Engineer: The starting design is a 64-residue minibinder: MIEFTVPITNNKEEMAEFLENFFSDDPKIKSKVLKKYGVEPDEIKGREIIIEIKDGKLYVRIAD

Its target is Ferrimicrobium 2-amino-4-hydroxy-6-hydroxymethyldihydropteridine diphosphokinase, or one domain of it: MKVYLGLGANLVEPQRQMEGALELLGGEQLVSSLYRTVPVGGPPNQPDYLNAVMAFQWHRSPFALLALIHRIEAAYGRERQVRFGPRTLDIDILAISGLSIKSTELTLPHPRVAERAFVLVPLAEVDVDLAMKFGYVGGYPDEVVKVADFDTVGSRWV

This is the structural model for those sequences.
Amino acid sequence: MKVYLGLGANLVEPQRQMEGALELLGGEQLVSSLYRTVPVGGPPNQPDYLNAVMAFQWHRSPFALLALIHRIEAAYGRERQVRFGPRTLDIDILAISGLSIKSTELTLPHPRVAERAFVLVPLAEVDVDLAMKFGYVGGYPDEVVKVADFDTVGSRWV
Amino acid sequence: MIEFTVPITNNKEEMAEFLENFFSDDPKIKSKVLKKYGVEPDEIKGREIIIEIKDGKLYVRIAD
């Protein structure tokens, strides 16, 4: 199944955490550029959010993927001293081609993708037709800025 | 359009087993689980799959 994931991070070395998540997910991947968004209305000293989208082939159930995602997020969420503080790494299942799910644990397509320019902009790099189905109309809002390209040879943003 | 219901009697293990078999890349495993519900593997190929889990049941619909 072709899967689309949204990745985001905002604390200690967010790019390295996102690259670590890509490594743990494995397989042949199509990865967007890296984008930065400025938090609006939060504390003035909050770091910027980094966002990207990736697509890959998944060969088990969507719920097995969700369990793997939760394990990856937990691995990075515990690197800080704050046990119940904000998560540093977030991974969302945005869509799976040809599949809709309604359940308590998982809703596909993701119910909030259409509200998130920091998802739609990188998603359009990976699959513009899917991004348009979610309401992407082209362009970048001022708060979403490309900061790096993805180097497929090194599997990192540069 | 193909529709069927998997009766999950509050057994999360049965639901997880169904989902792993239904989404398996092994055509033998996938064929076995589909045939339990009167579905041939070729009938779902290239079609949209819609899953809803509510009220202790798993509903599967295969659309055009």

How does the binder sit?

Analyst: All structures and binding outcomes here are predictions, not measurements. The binder's second strand pairs with the target, with Ile49, Ile51 and Ile53 making backbone hydrogen bonds to target Gly98, Ser100 and Lys102. From its first helix, Leu19 meets target Phe63, Glu20 forms a salt bridge with target Arg60 and hydrogen bonds to Ser61, and Phe23 nestles among target Met1, Ser61, Pro62 and Leu99. Binder loop residue Asp25 hydrogen-bonds to target His59.

Engineer: The first trial is Phe23Pro + Arg47Ile + Ile50Val. Besides that ring, it replaces a loop arginine grazing target Gly98 and a strand isoleucine against target Ser100. Is it beneficial?

Analyst: No, it is predicted to be very detrimental, and no reliable pose emerges. Proline may disrupt the helix as well as remove the ring, though its share is not isolated.

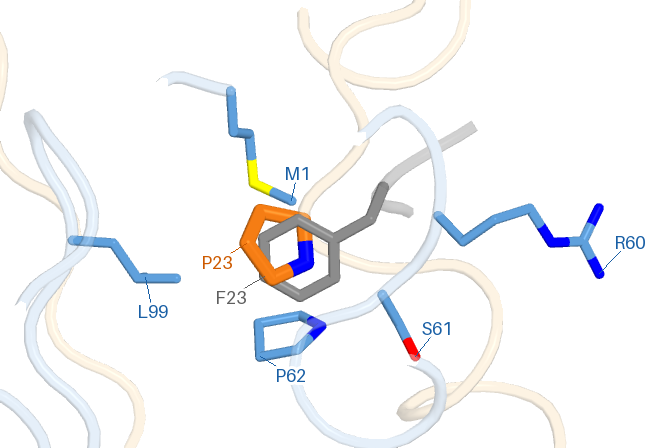
Phe23Pro near target Met1, Arg60, Ser61, Pro62 and Leu99, with the old side chain gray, the new orange and target residues blue. Here and below, any dashes link polar atoms that lie close in one sampled model; the discussion ignores those that don't recur across predictions.

Engineer: Would Phe23Leu + Asp25Thr, replacing the ring and target His59's partner, be preferred over the parent, our best design so far?

Analyst: No, the parent is predicted to bind better. Leu23 misses target Ser61, Glu20 loses a bond to that serine, and Thr25 lets go of the histidine. Gains elsewhere, including a salt bridge from Lys12 to target Glu105, apparently cannot compensate.

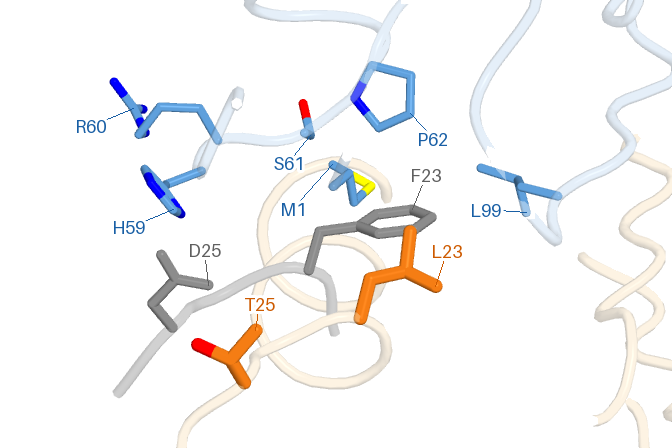
Phe23Leu + Asp25Thr near target Met1, His59, Ser61 and Pro62.

Engineer: Thr9Asn + Asp25Glu changes a loop residue without steady contact and, again, target His59's partner. Which way does binding move?

Analyst: Upward in the prediction, so this becomes the parent. Glu25 keeps the histidine contacts and Asn9 gains none. The longer acid may reach more comfortably, but the contacts do not explain the gain.

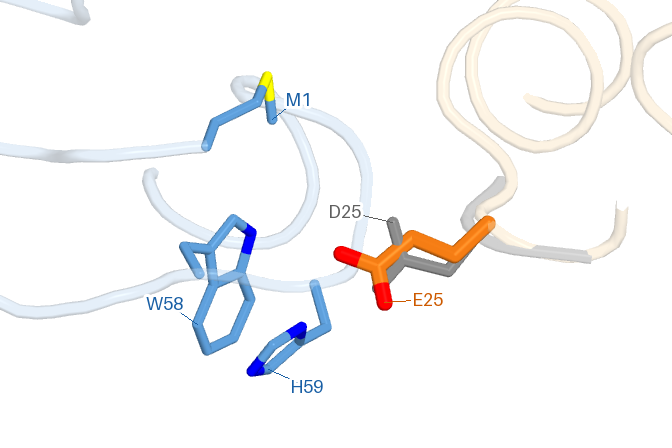
Asp25Glu near target Met1, Trp58 and His59.

Engineer: Asn10Gly + Lys28Glu alters loop and second-helix residues that lack steady target contact. Does binding go down?

Analyst: No, predicted binding stays about level, and the parent is kept. Neither replacement engages the target.

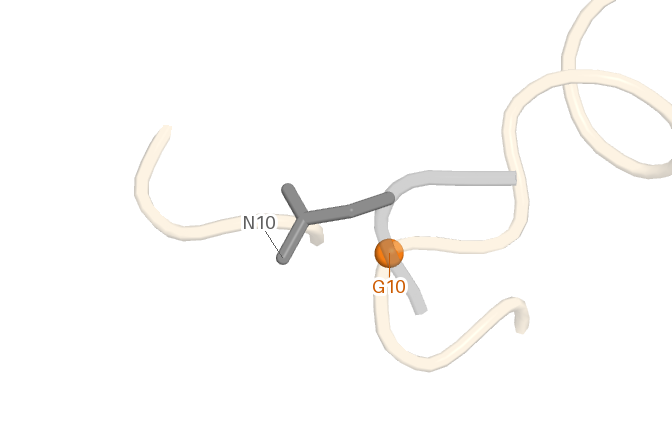
Asn10Gly, with no target residue close enough to draw.

Engineer: Could Phe23Ala + Glu25Val, replacing the ring by target Pro62 and the acid on target His59, boost binding?

Analyst: No, it is expected to reduce binding sharply. Ala23 reaches only target Met1, and Val25 just brushes the histidine. Lost packing and lost hydrogen bonding probably both contribute.

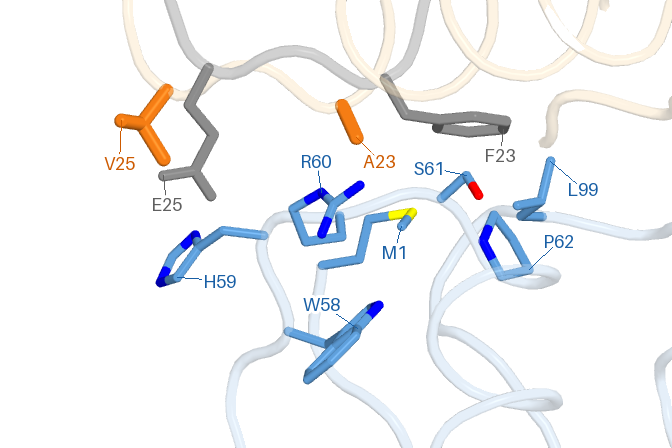
Phe23Ala + Glu25Val near target Met1, His59, Pro62 and Leu99.

Engineer: Leu19 rests on target Phe63, and strand residue Glu52 on target Lys102. Can Leu19Phe + Glu52Leu be considered beneficial?

Analyst: No, it is modelled as detrimental, although both contacts persist. Removing a negative charge beside the lysine may cost something, or the larger ring may fit less well.

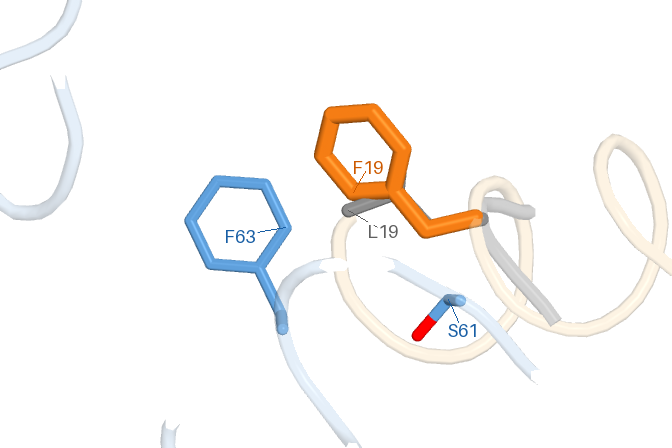
Leu19Phe near target Ser61 and Phe63.

Engineer: Phe23Ser + Ile49Phe changes two residues that lean on target Leu99. Would it be preferred over the parent?

Analyst: No, the parent is predicted to bind far better. Both lose that leucine, Ser23 retains only target Met1, and Glu25 no longer bonds to target His59. A small polar serine probably leaves this hydrophobic patch poorly covered.

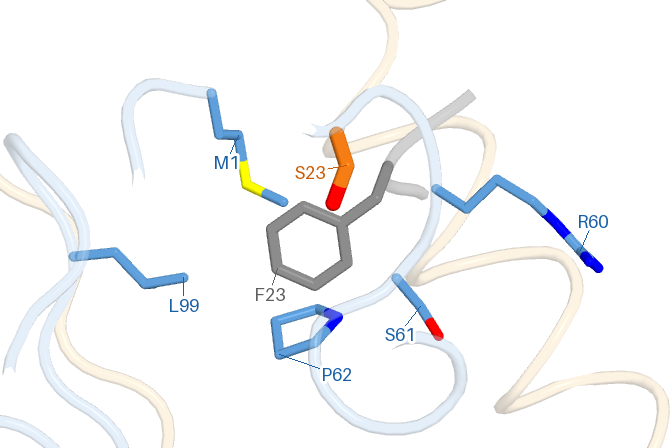
Phe23Ser near target Met1, Ser61, Pro62 and Leu99.

Engineer: Glu14Leu + Val33Glu + Ile50Thr changes two helix residues without steady contacts and the strand residue against target Ser100. In which direction does binding shift?

Analyst: Predicted binding improves, and all three changes enter the parent. Thr50 still touches the serine, while the others stay out of contact. Threonine suits strands and polar neighbors, but the contacts reveal no clear cause.

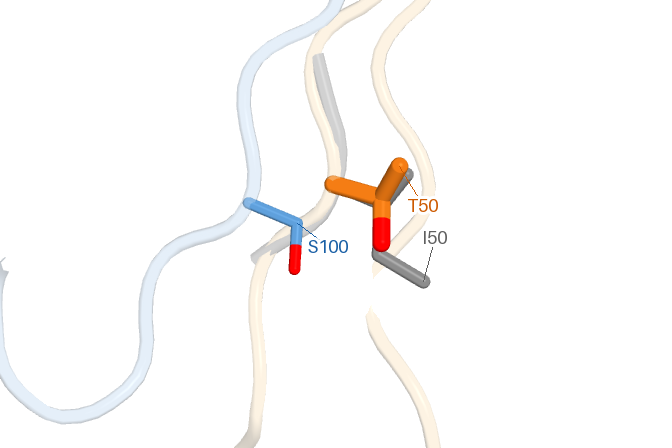
Ile50Thr beside target Ser100.

Engineer: Glu25Tyr + Ile51Asn + Glu52Ser replaces target His59's partner and two strand residues along target Ser100 and Lys102. Does binding fall?

Analyst: Yes, it is predicted to fall steeply, with no dependable pose. Asparagine and serine may weaken the pairing strand, though losing the acid at 25 could also matter.

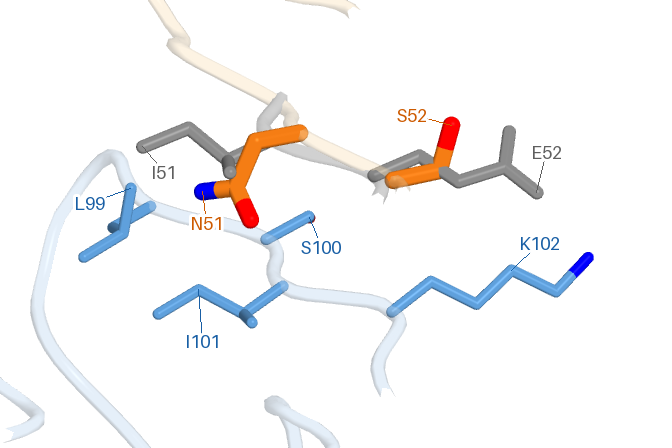
Ile51Asn + Glu52Ser laid onto the parent's pose, near target Leu99, Ser100, Ile101 and Lys102.

Engineer: Could Phe23Leu + Glu25Asp, shrinking the side chains at target Pro62 and His59, strengthen binding?

Analyst: No, computed binding weakens. Leu23 misses target Ser61 and Leu99, and Asp25 bonds to the histidine without resting against it. Both variants with Leu23 decline, suggesting that hydrophobicity alone cannot replace the ring.

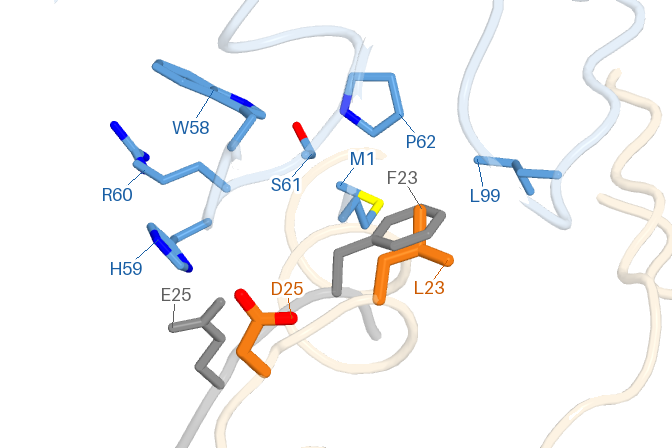
Phe23Leu + Glu25Asp near target Met1, His59, Pro62 and Leu99.

Engineer: Is Ile49Ser + Glu52Leu, at the strand's contacts with target Leu99 and Lys102, beneficial?

Analyst: No, it is predicted to be detrimental. Ser49 keeps its backbone bonds but loses target Leu99, while Leu52 still meets the lysine. Glu52Leu appears in the earlier setback with Phe19 too, so the missing charge may contribute.

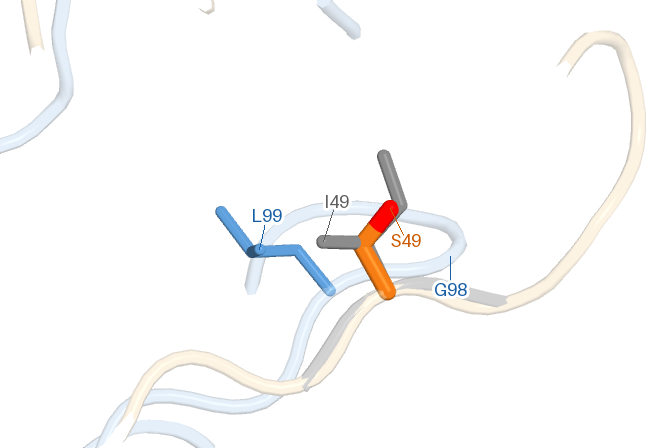
Ile49Ser near target Gly98 and Leu99.

Engineer: In the first helix, Lys12 grazes target Glu105 and Glu20 holds target Arg60 and Ser61, while Glu52 meets target Lys102. Would Lys12Arg + Glu20Leu + Glu52Val be preferred?

Analyst: No, the parent's modelled binding is far better. Val52 keeps its contact, but neither Arg12 nor Leu20 holds one. Leucine cannot supply Glu20's salt bridge or hydrogen bonds, plausibly the main loss.

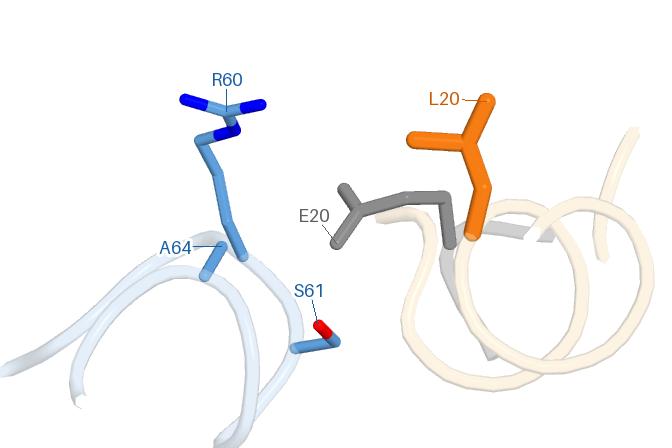
Glu20Leu near target Arg60, Ser61 and Ala64.

Engineer: Glu20Tyr + Phe23Val + Glu48Gln changes both helix residues at target Ser61 and a loop residue on target Gly98. Which way does binding go?

Analyst: Sharply downward in the prediction. Tyr20 has no lasting contact, and Val23 reaches only target Met1. Gln48 adds a hydrogen bond to target Ser100, apparently too little to offset those losses.

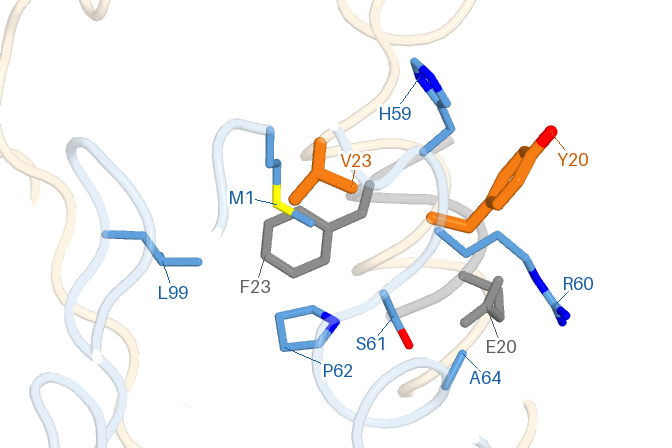
Glu20Tyr + Phe23Val near target Met1, Arg60, Ser61 and Pro62.

Engineer: Ile8Val + Leu14Ala trims loop and helix residues with no steady target contact. Does binding drop?

Analyst: No, it is expected to stay about level, and the parent remains. The smaller side chains also sit outside the interface.

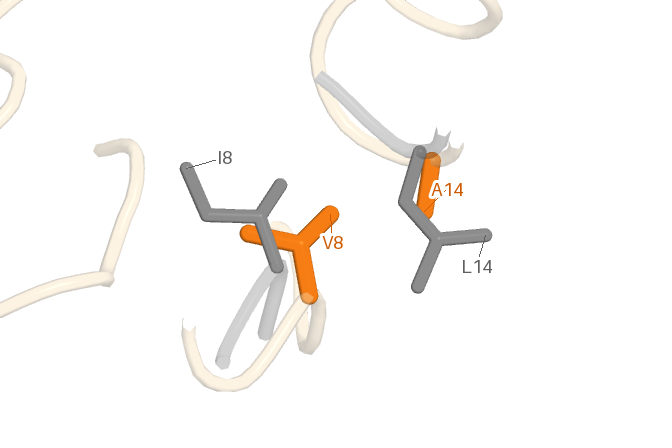
Ile8Val + Leu14Ala, with no target residue near enough to show.

Engineer: Could Ile49Val + Ile51Ala, in the strand paired with target Gly98, Ser100 and Lys102, boost binding?

Analyst: No, a large reduction is predicted. The backbone bonds survive, but Leu19 trades target Phe63 for Pro62, and Glu20 and Phe23 each lose a contact with target Ser61. The strand's bulky side chains may help position the helix.

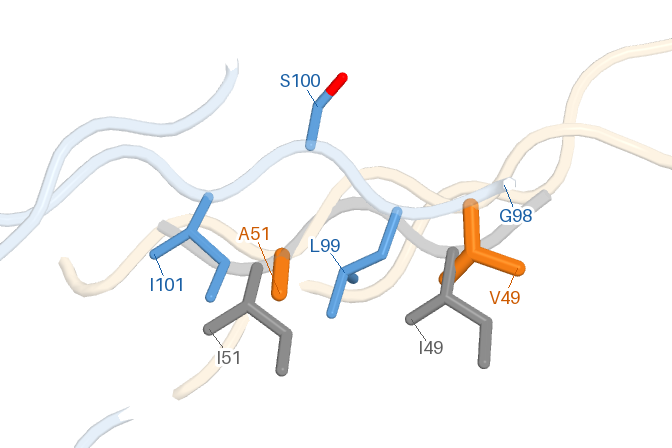
Ile49Val + Ile51Ala near target Gly98, Leu99, Ser100 and Ile101.

Engineer: Is Leu19Thr + Ile49Leu, at the contacts with target Phe63 and Leu99, beneficial?

Analyst: No, it is predicted to be inconsequential and is not carried forward. Thr19 still meets target Phe63. Leu49 keeps its backbone bonds but loses target Leu99, so that particular contact seems dispensable.

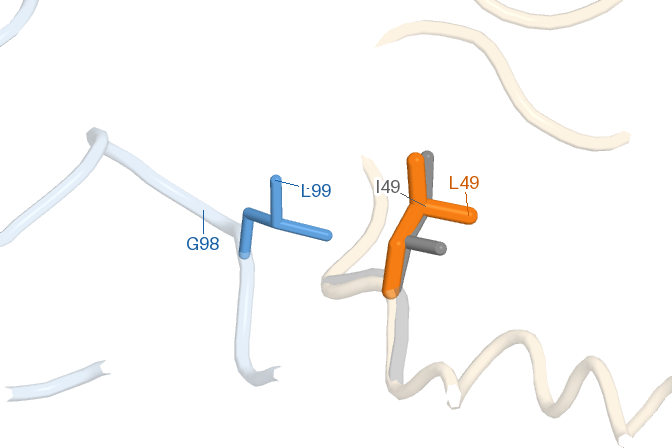
Ile49Leu near target Gly98 and Leu99.

Engineer: Phe23Tyr + Glu52Ala adds a hydroxyl to the ring by target Leu99 and removes the acid on target Lys102. Would it be preferred?

Analyst: No, the parent is expected to bind far better. Tyr23 loses the leucine, and Ala52 only skims the lysine. The hydroxyl may suit this hydrophobic patch poorly, but the two effects cannot be separated.

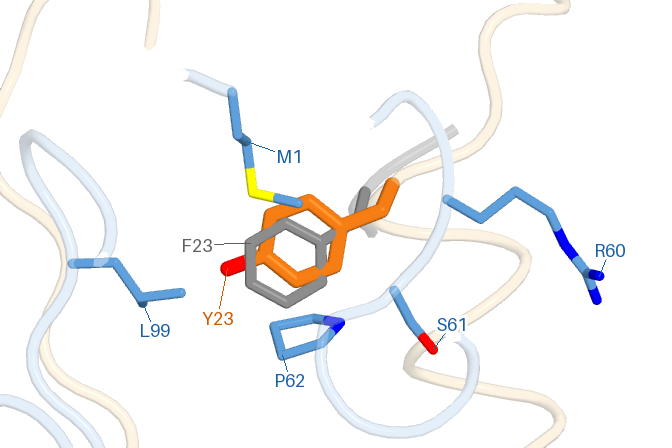
Phe23Tyr near target Met1, Ser61, Pro62 and Leu99.

Engineer: Lys12Phe + Glu25Asp + Ile49Pro changes residues that respectively graze target Glu105, bond to His59, and pair with Gly98 and Ser100. Where does binding head?

Analyst: Far downward, as computed. Phe12 has no steady contact, and Asp25 keeps the histidine. Pro49 lacks an amide hydrogen and loses the backbone bond to target Gly98, which probably frays the pairing.

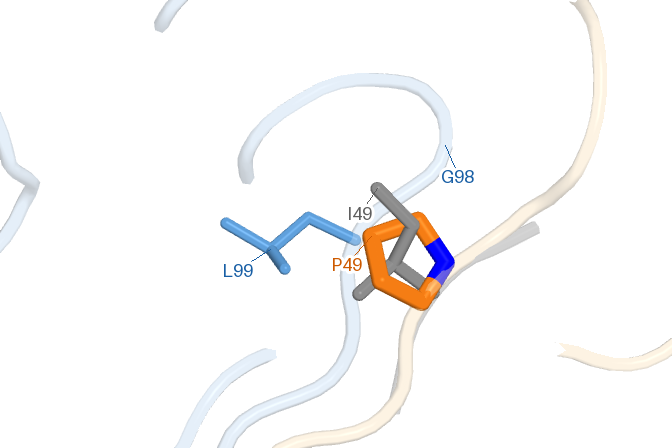
Ile49Pro near target Gly98 and Leu99.

Engineer: Glu25Tyr + Ile51Tyr replaces target His59's partner and the residue paired with target Ser100 and Lys102. Does binding go down?

Analyst: Yes, predicted binding drops greatly, with no trustworthy pose to explain why. Tyr51 may crowd the interface, but both variants with Tyr25 lack a reliable pose, so either change could be responsible.

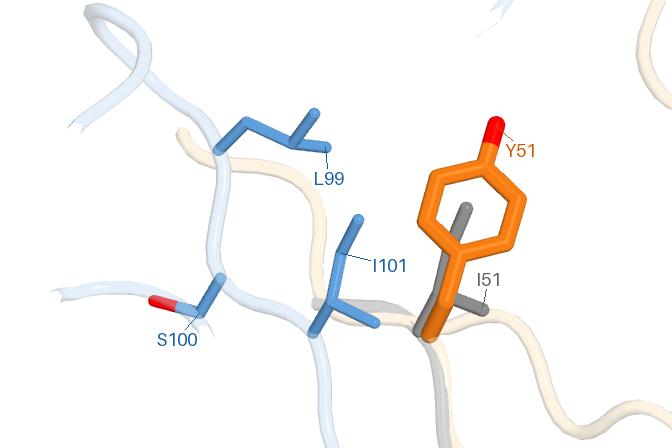
Ile51Tyr near target Leu99, Ser100 and Ile101.

Engineer: Which design is best overall?

Analyst: The one carrying Thr9Asn + Glu14Leu + Asp25Glu + Val33Glu + Ile50Thr, which has a confidently modelled interface and is predicted to bind better than the start: MIEFTVPINNNKELMAEFLENFFSEDPKIKSKELKKYGVEPDEIKGREITIEIKDGKLYVRIAD

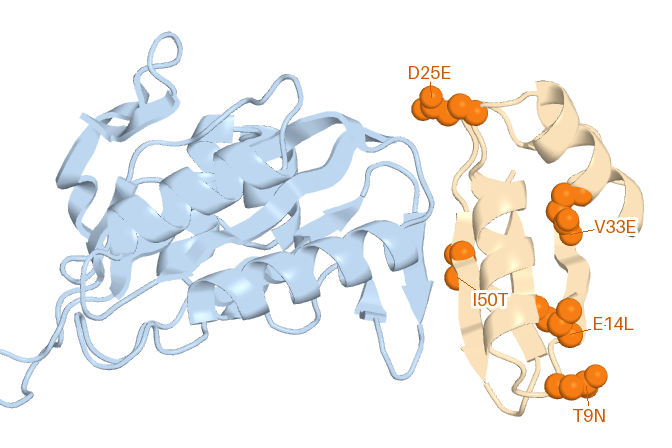
The final complex, with the target pale blue, the binder pale orange and side chains that differ from the start as orange spheres.

Engineer: What does this target want from a binder?

Analyst: The predictions favor a strand paired with target Gly98, Ser100 and Lys102, beside a helix presenting Phe23 to the patch of target Met1, Pro62 and Leu99, and Glu20 to target Arg60 and Ser61. They favor an acid at binder position 25 for target His59, probably glutamate, and keeping Ile51 and Glu52. Position 49 appears to take isoleucine or leucine, and positions 19 and 50 accept threonine.

Since the changes come in groups, these preferences are inferences. The predictions disfavor replacing Phe23, even with leucine or tyrosine, removing the acids at 20, 25 and 52, changing the bulk at 51, and putting proline in the contacting helix or strand.